# Fitting a minibinder's sheet to a CheY-like chemotaxis protein

An exposed isoleucine, projecting from a helix, is the landmark of this site on a CheY-like chemotaxis protein from Hymenobacteraceae. Around it lie other hydrophobic side chains, a few charges and loops with accessible backbone. We approach this surface with an 88-residue minibinder, making each replacement on the best design so far, the template. Every structure and outcome here is computed, not measured.

Target sequence: MDPNKKVLLVDDDSVYIFILTRLLRKHSPLMEVVSAKEGTEALAMLKKDAEMGALPQVIITDIEMPGMNGLDFIKELAKLGLVDYRHTKVILNSGKASYSNLNWPAEVPSVAFFPKPLTLETLAGILGYV

Starting binder: SSYASESVRYDGGKVIFKDVNGKEEIVKVKDSEEVRKAFREVLSDDSKKPRVIFKSKDSKAAVIHYKKDGKDYLKPVYSSGKFEVVEV

Predicted structure:
Amino acid sequence: MDPNKKVLLVDDDSVYIFILTRLLRKHSPLMEVVSAKEGTEALAMLKKDAEMGALPQVIITDIEMPGMNGLDFIKELAKLGLVDYRHTKVILNSGKASYSNLNWPAEVPSVAFFPKPLTLETLAGILGYV
Amino acid sequence: SSYASESVRYDGGKVIFKDVNGKEEIVKVKDSEEVRKAFREVLSDDSKKPRVIFKSKDSKAAVIHYKKDGKDYLKPVYSSGKFEVVEV
């Protein structure tokens, strides 16, 4: 694991963001973890990150959020071409397992799905430690 | 998302706690000696203000915050009977 890896968390549940941040930093104490409460905020942050060459290596997004939901966020992310999917993993993390079988447009590369809450083991896999 | 302080108990594969209105919530976990020992720690006299701070929408996981020896801990517990401990 690159100790300078940057992770963007997109979720309206501030307690879950807190939990995820602590779990992520258990794997890498110096990891940069940033968060957004919904898709529009996340897109604004990613546009700025793209301009600065500071895009995250991992994006973990909820689906059911007020404002722009996670599905619309992923579609818009792909439409704008903000992320190089060779270097950025996009993860759907939902409390509803029914979202595991979504059909994505061809321009959206594989988006992995994991149920909430993420475990240390699952996070290690996402971060490339396994 | 907010749950009652010091309402957490464990009974034979059930993590039982209350929301802020006093309504009982349950997360079922695979019972084991490891899980029972983990909850004896959370609920010991040395542990202070145990509280569920997160429950998954499918009720298959909970995260408990508690204080021990002046330190704060998070304990995610999963329906599989797995759990983790993270100092905050």

That isoleucine is the target's Ile19, and in the starting model the binder's strands cover it with Ile53, Phe54, Val63 and Leu74. The binder's Ala61, Tyr78 and Glu84 follow the target loop from Pro117 to Leu120, while its Val86 and Val88 meet target Leu23 and Arg22. Binder Lys57 and Lys82 form salt bridges with target Glu64 and Glu121, respectively.

## Round 1: p.Phe54Trp

With p.Phe54Trp applied, binding is predicted to be enhanced. The phenylalanine on strand 5 lies against target Tyr16, Ile19 and Pro117. Tryptophan keeps these partners, reaches target Val15 and Lys116, and hydrogen-bonds to target Asp13. The indole probably suits this spot because it offers both a broader face and an NH donor. Trp54 enters the template.

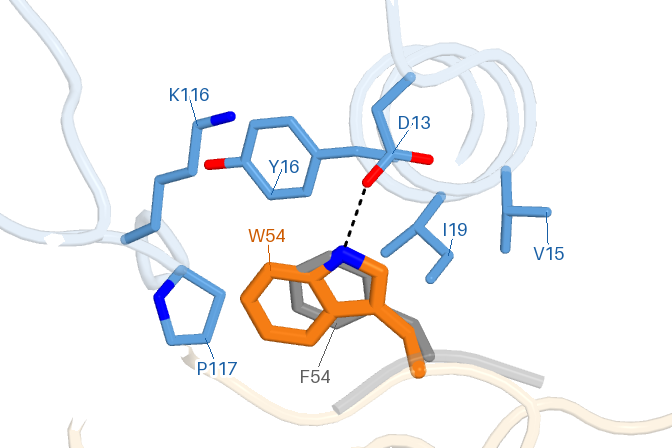
The p.Phe54Trp replacement, with the old side chain gray, the new one orange, and target Asp13, Val15, Tyr16, Ile19, Lys116 and Pro117 blue. These views use one predicted model apiece and draw its polar contacts as dashes; only those that persist from model to model count as bonds in the text.

## Round 2: p.Ile53Phe

In the calculations, p.Ile53Phe weakens binding severely. Ile53, also on strand 5, touches target Val15 and Ile19, and with phenylalanine there the binder cannot be placed reliably. Both side chains are hydrophobic, so I suspect the ring is simply too bulky against the helix.

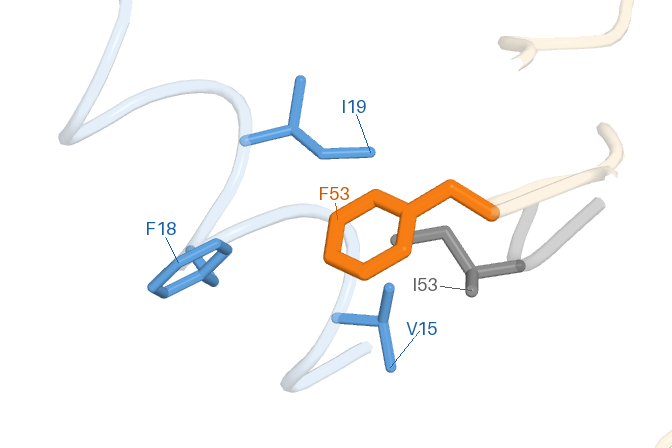
The p.Ile53Phe replacement beside target Val15, Phe18 and Ile19.

## Round 3: p.Tyr78Gly

The p.Tyr78Gly replacement is worth a look, because it greatly impairs predicted binding. The tyrosine on strand 7 rests against target Pro117 and Thr119, whereas the glycine variant yields no dependable complex. Aromatic rings pair well with proline, and glycine both removes that surface and may loosen the strand.

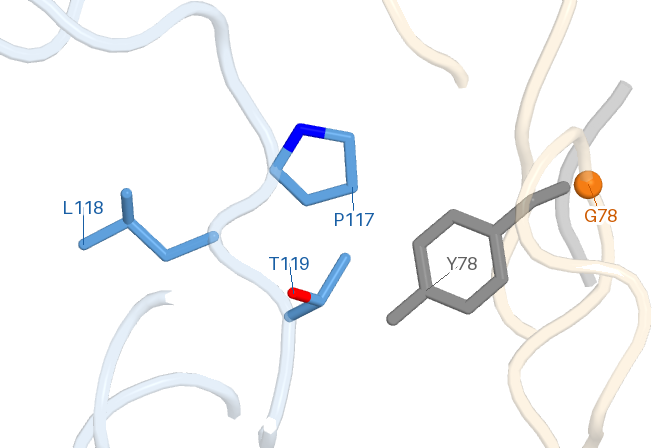
The p.Tyr78Gly variant laid onto the earlier design's pose, with target Pro117, Leu118 and Thr119.

## Round 4: p.Glu84Gly

Owing to p.Glu84Gly, the modelled interaction is badly undermined. From strand 8, Glu84 contacts target Leu120 and hydrogen-bonds to its backbone. Without the side chain, the binder's position becomes uncertain. Lost contacts and a more flexible strand could both contribute.

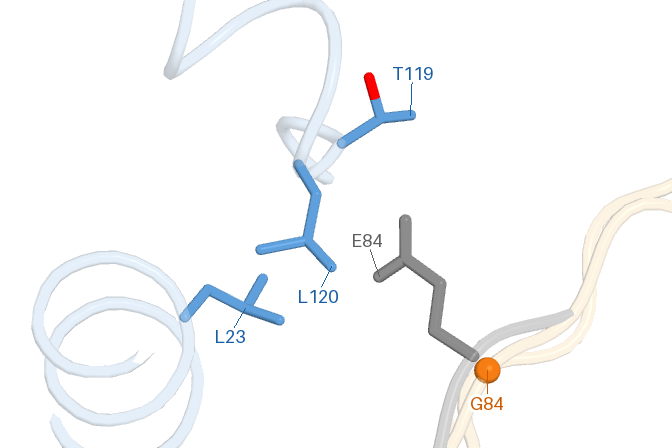
The p.Glu84Gly variant superposed on the earlier design's pose, with target Leu23, Thr119 and Leu120.

## Round 5: p.Val86Ile

Compared with the template, p.Val86Ile produces roughly equivalent predicted binding. Valine on strand 8 touches target Leu23, and isoleucine also reaches target Arg22. Meanwhile, binder Val88 leaves that arginine and binder Glu84 loses its hydrogen bond to target Leu120. The gains and losses seem to cancel, and valine stays.

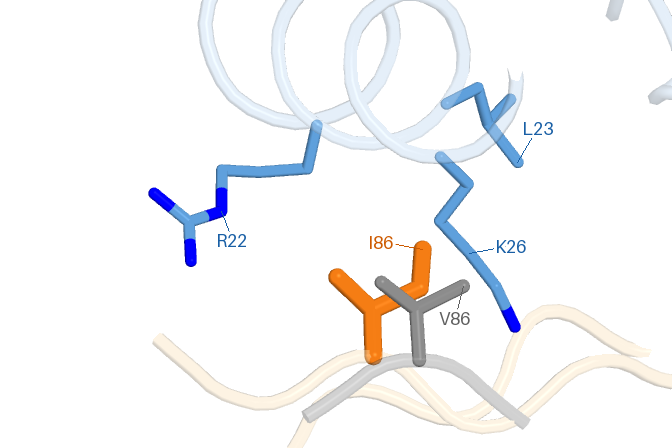
The p.Val86Ile replacement near target Arg22, Leu23 and Lys26.

## Round 6: p.Gly22Asn

As for p.Gly22Asn, computed binding improves. Neither residue at this position on binder strand 4 makes a steady contact with the target, although binder Lys57 gains a hydrogen bond to the backbone of target Glu64. Replacing glycine might steady the fold, but local contacts do not explain the result. Asn22 is carried forward alongside Trp54.

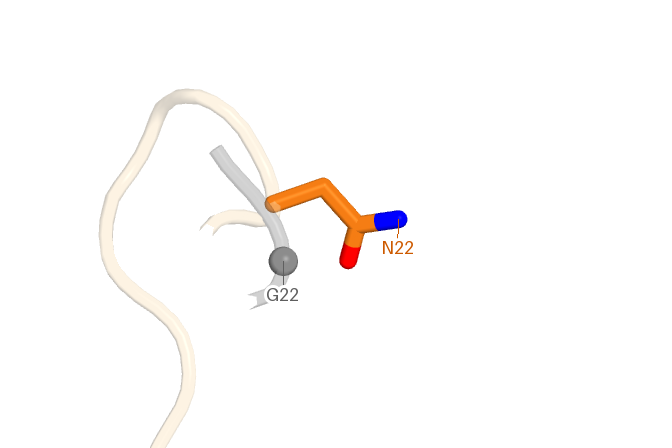
The p.Gly22Asn replacement, with no target residue close enough to draw.

## Round 7: p.Asp58Asn

With p.Asp58Asn in place, binding is expected to be reduced. In the current template, this loop aspartate nestles against target Gly95 and Lys96, makes a backbone-to-backbone hydrogen bond with the glycine, and bonds to the backbone of target Ala97. Asparagine manages only a hydrogen bond to the Gly95 backbone.

Elsewhere, binder Lys57 and Tyr78 lose hydrogen bonds to the target backbone, and binder Ala61 takes over from Val63 against target Pro117. Since the amide is close to the acid in size, the carboxylate itself may help seat the loop.

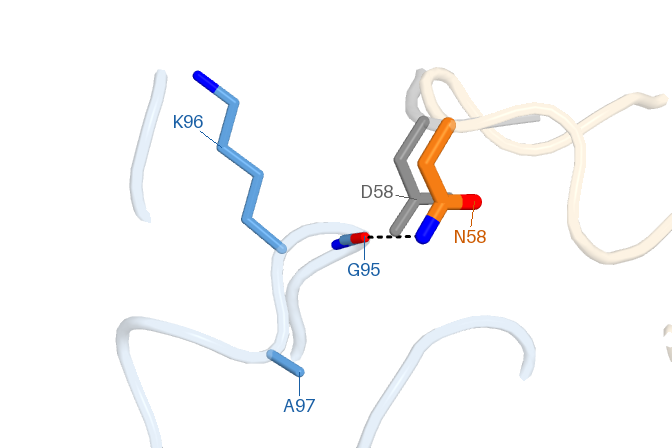
The p.Asp58Asn replacement beside target Gly95, Lys96 and Ala97.

## Round 8: p.Asp58Gly

The calculations predict that p.Asp58Gly weakens binding. Aspartate's contacts with target Gly95, Lys96 and Ala97 disappear, and glycine makes no lasting ones. Even the backbone-to-backbone bond goes, which again suggests that the side chain positions the loop. Asp58 stays.

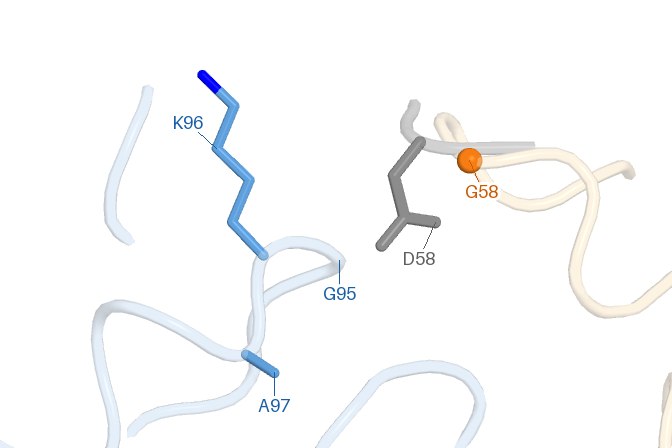
The p.Asp58Gly replacement with target Gly95, Lys96 and Ala97.

## Round 9: p.Glu84Asp

The p.Glu84Asp replacement deserves a look, because it improves predicted binding. Both acids hydrogen-bond to the backbone of target Leu120, but glutamate in this template leans on target Thr119, while aspartate lies against Leu120 itself.

Binder Ala61, Leu74 and Val88 gain contacts with target Pro117, Arg22 and Phe18, respectively. In exchange, binder Lys57 and Tyr78 lose their hydrogen bonds to the target backbone, and binder Val63 leaves Pro117. Perhaps the shorter acid lets the sheet settle more favorably while keeping its bond. Asp84 joins the template.

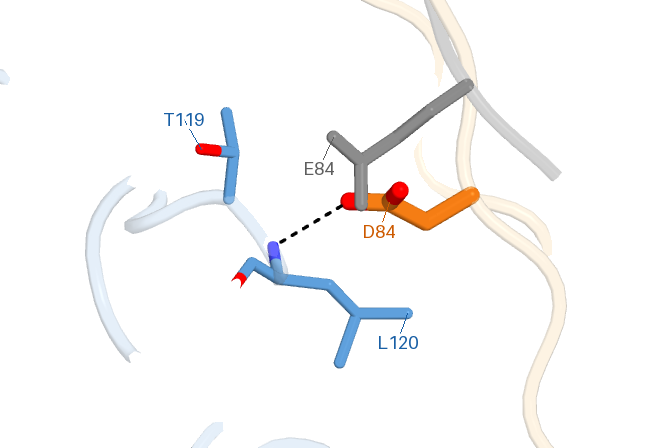
The p.Glu84Asp replacement beside target Thr119 and Leu120.

## Round 10: p.Ala4Leu

After p.Ala4Leu, the modelled strength of the interaction is essentially undisturbed. Neither side chain on strand 1 engages the target consistently. The backbones of binder Val85 and Glu87 gain hydrogen bonds to target Lys26 and Arg22, and binder Val86 loses target Leu120. These distant shifts bring no clear benefit, so alanine remains.

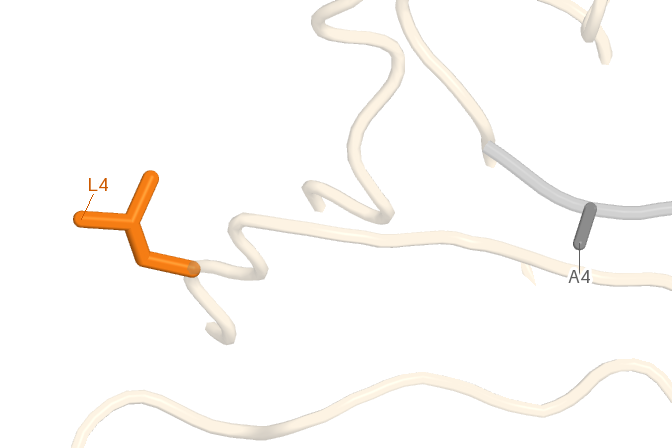
The p.Ala4Leu replacement, with the old binder laid onto the new pose and no target residue near enough to draw.

## Round 11: p.Ala61Lys

Relative to the template, p.Ala61Lys produces far looser predicted binding. The alanine on strand 6 sits against target Pro117, but lysine touches target Val15 instead, and the binder adopts a different pose. A long, charged chain apparently cannot fit where the methyl group does.

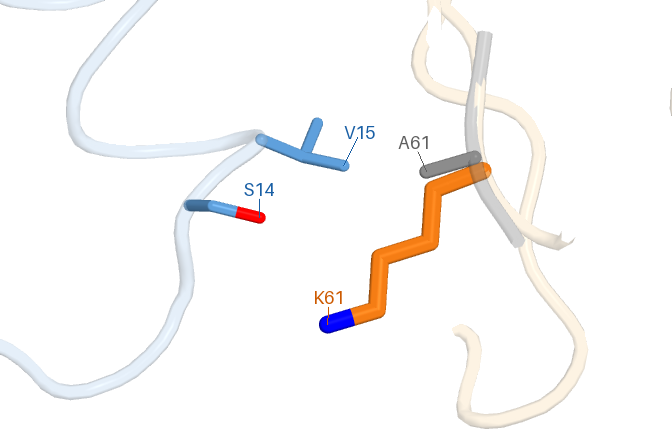
The p.Ala61Lys replacement, with the old binder laid onto the new pose, near target Ser14 and Val15.

## Round 12: p.Tyr78Phe

In the case of p.Tyr78Phe, computed binding suffers. The ring still meets target Pro117 and Thr119, and the tyrosine shows no hydrogen bond to the target in this template, so direct contacts do not explain the loss.

Elsewhere, binder Ser56 and Lys57 gain contacts with target loops, but binder Ala61 leaves target Pro117, binder Leu74 leaves target Arg22, and binder Asp84 loses its bond to target Leu120. The hydroxyl may influence how the whole sheet sits, and tyrosine is retained.

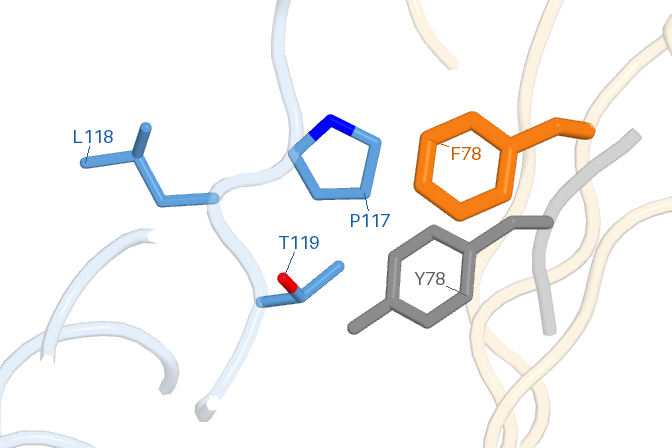
The p.Tyr78Phe replacement against target Pro117, Leu118 and Thr119.

## Round 13: p.Val88Ile

With p.Val88Ile applied, binding is predicted to be reduced. The binder's terminal valine touches target Phe18. Isoleucine adds target Arg22, but binder Leu74 loses its contact with that arginine. The extra carbon may compete with a better-placed neighbour.

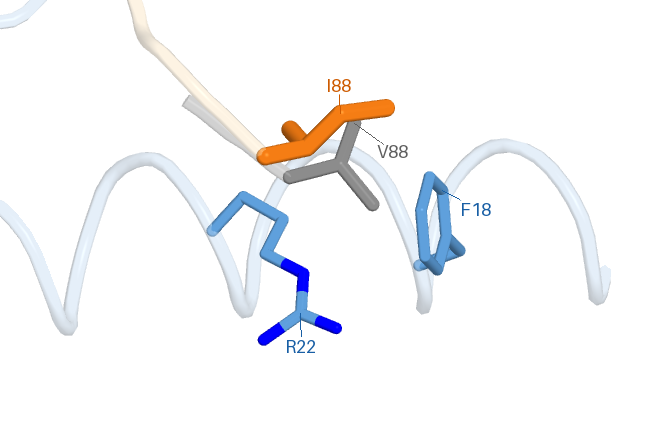
The p.Val88Ile replacement near target Phe18 and Arg22.

## Round 14: p.Glu41Asp

In the calculations, p.Glu41Asp leaves binding about unchanged. This position on the binder's helix has no persistent target contact with either acid, and the charge is conserved. The template keeps glutamate.

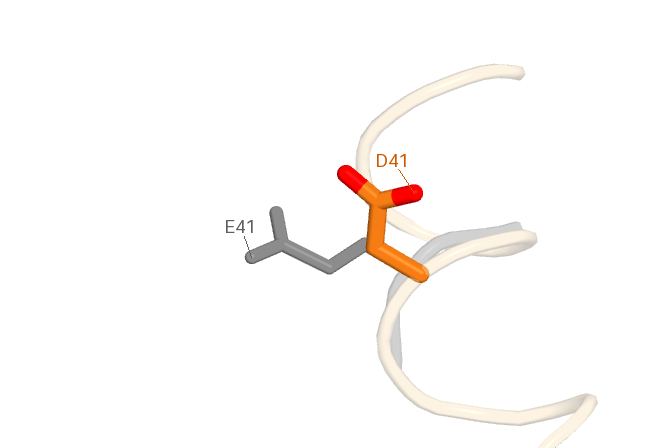
The p.Glu41Asp replacement, with no target residue within drawing range.

## Round 15: p.Val63Asp

The p.Val63Asp replacement merits a look, because it sharply impairs predicted binding. Valine on strand 6 helps cover target Ile19, and the aspartate variant finds no convincing placement. The likely cost is burying a carboxylate against hydrocarbon, perhaps compounded by aspartate's poor fit in strands.

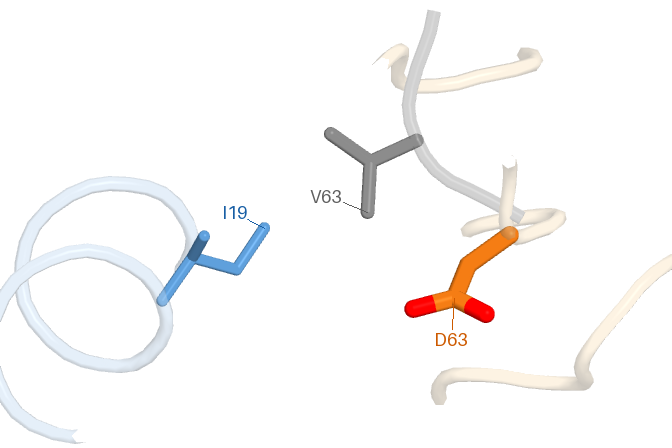
The p.Val63Asp replacement beside target Ile19.

## Round 16: p.Val86Tyr

Because of p.Val86Tyr, the modelled interaction is heavily undermined. Valine now contacts target Leu23, Lys26 and Leu120. Tyrosine keeps the leucines and hydrogen-bonds to the Leu120 backbone, but binder Asp84 loses its own bond there, and binder Leu74 lifts off target Ile19 and Arg22. Given that isoleucine is tolerated on an earlier template, the much larger ring probably pries the surfaces apart.

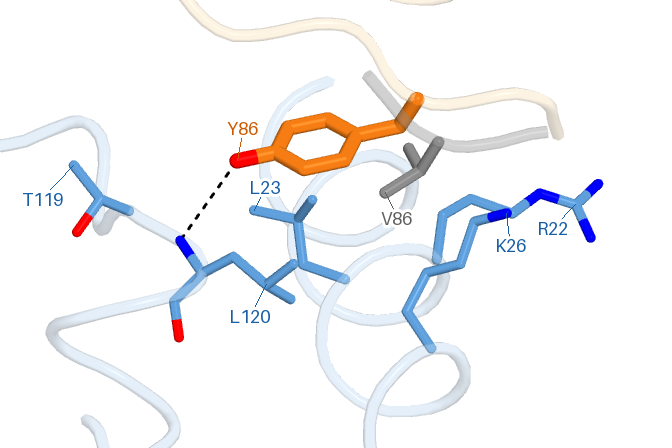
The p.Val86Tyr replacement among target Arg22, Leu23, Lys26, Thr119 and Leu120.

## Round 17: p.Leu74Gln

Set against the template, p.Leu74Gln produces much looser predicted binding. Leucine on strand 7 spans target Phe18, Ile19 and Arg22, whereas glutamine leaves the complex poorly defined. A polar amide is presumably ill suited to covering this largely nonpolar patch.

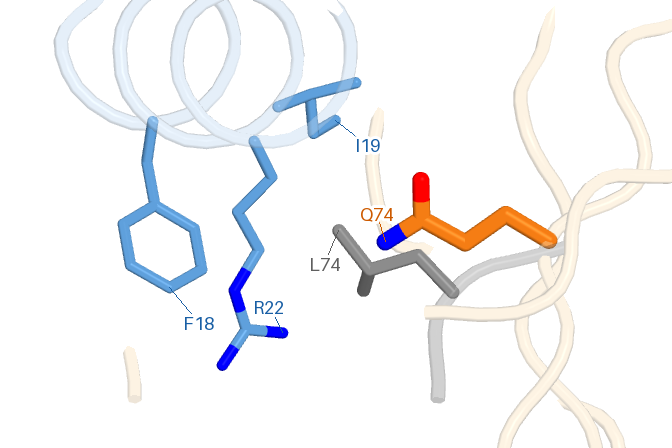
The p.Leu74Gln replacement with target Phe18, Ile19 and Arg22.

## Round 18: p.Asp84Phe

Turning to p.Asp84Phe, computed binding suffers greatly. Phenylalanine touches target Leu23 and Leu120, but its ring cannot make aspartate's hydrogen bond to the Leu120 backbone. Binder Leu74 also loses target Arg22, and binder Val86 loses target Lys26 and Leu120. Added hydrophobic bulk seems a poor trade for the polar contact and the neighbours' fit.

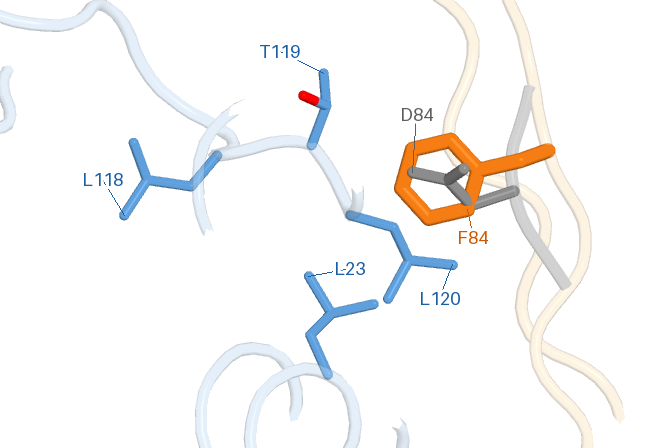
The p.Asp84Phe replacement near target Leu23, Leu118, Thr119 and Leu120.

## The resulting design and what the target asks for

The best design is the template from round 9, p.Gly22Asn/p.Phe54Trp/p.Glu84Asp. It is predicted to bind far better than the start, and its interface is modelled with confidence.

Final binder: SSYASESVRYDGGKVIFKDVNNKEEIVKVKDSEEVRKAFREVLSDDSKKPRVIWKSKDSKAAVIHYKKDGKDYLKPVYSSGKFDVVEV

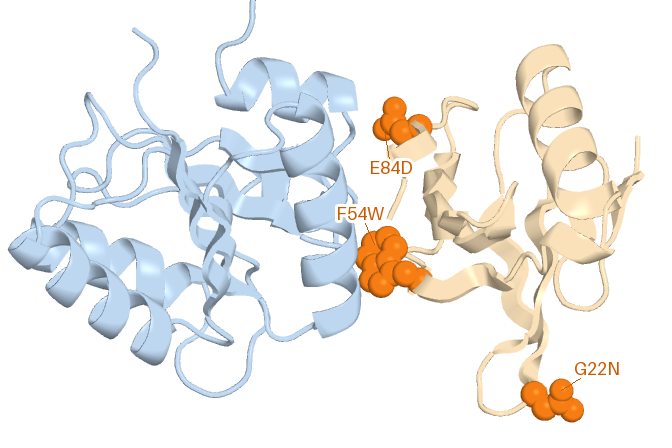
The whole final complex, with the target pale blue, the binder pale orange, and side chains that differ from the start as orange spheres.

The predictions favor a closely fitted aliphatic surface over the target helix, with binder Ile53, Val63 and Leu74 around target Ile19, and valines at binder positions 86 and 88 toward target Leu23 and Phe18. Around target Pro117, they favor a small residue at binder position 61, tyrosine at 78 and tryptophan at 54, whose indole also reaches target Asp13.

Where the target's loops expose backbone, aspartate is the preferred residue among those tried, at binder position 58 for target Gly95 and at 84 for target Leu120. Asparagine is also preferred to glycine at binder position 22, although it makes no steady contact.

The models argue against polar or charged groups at binder positions 63 and 74, lysine at 61, aromatic rings at 53, 84 and 86, extra bulk at 88, and glycine at 58, 78 and 84. Above all, they favor new contacts that leave the neighbouring side chains well seated.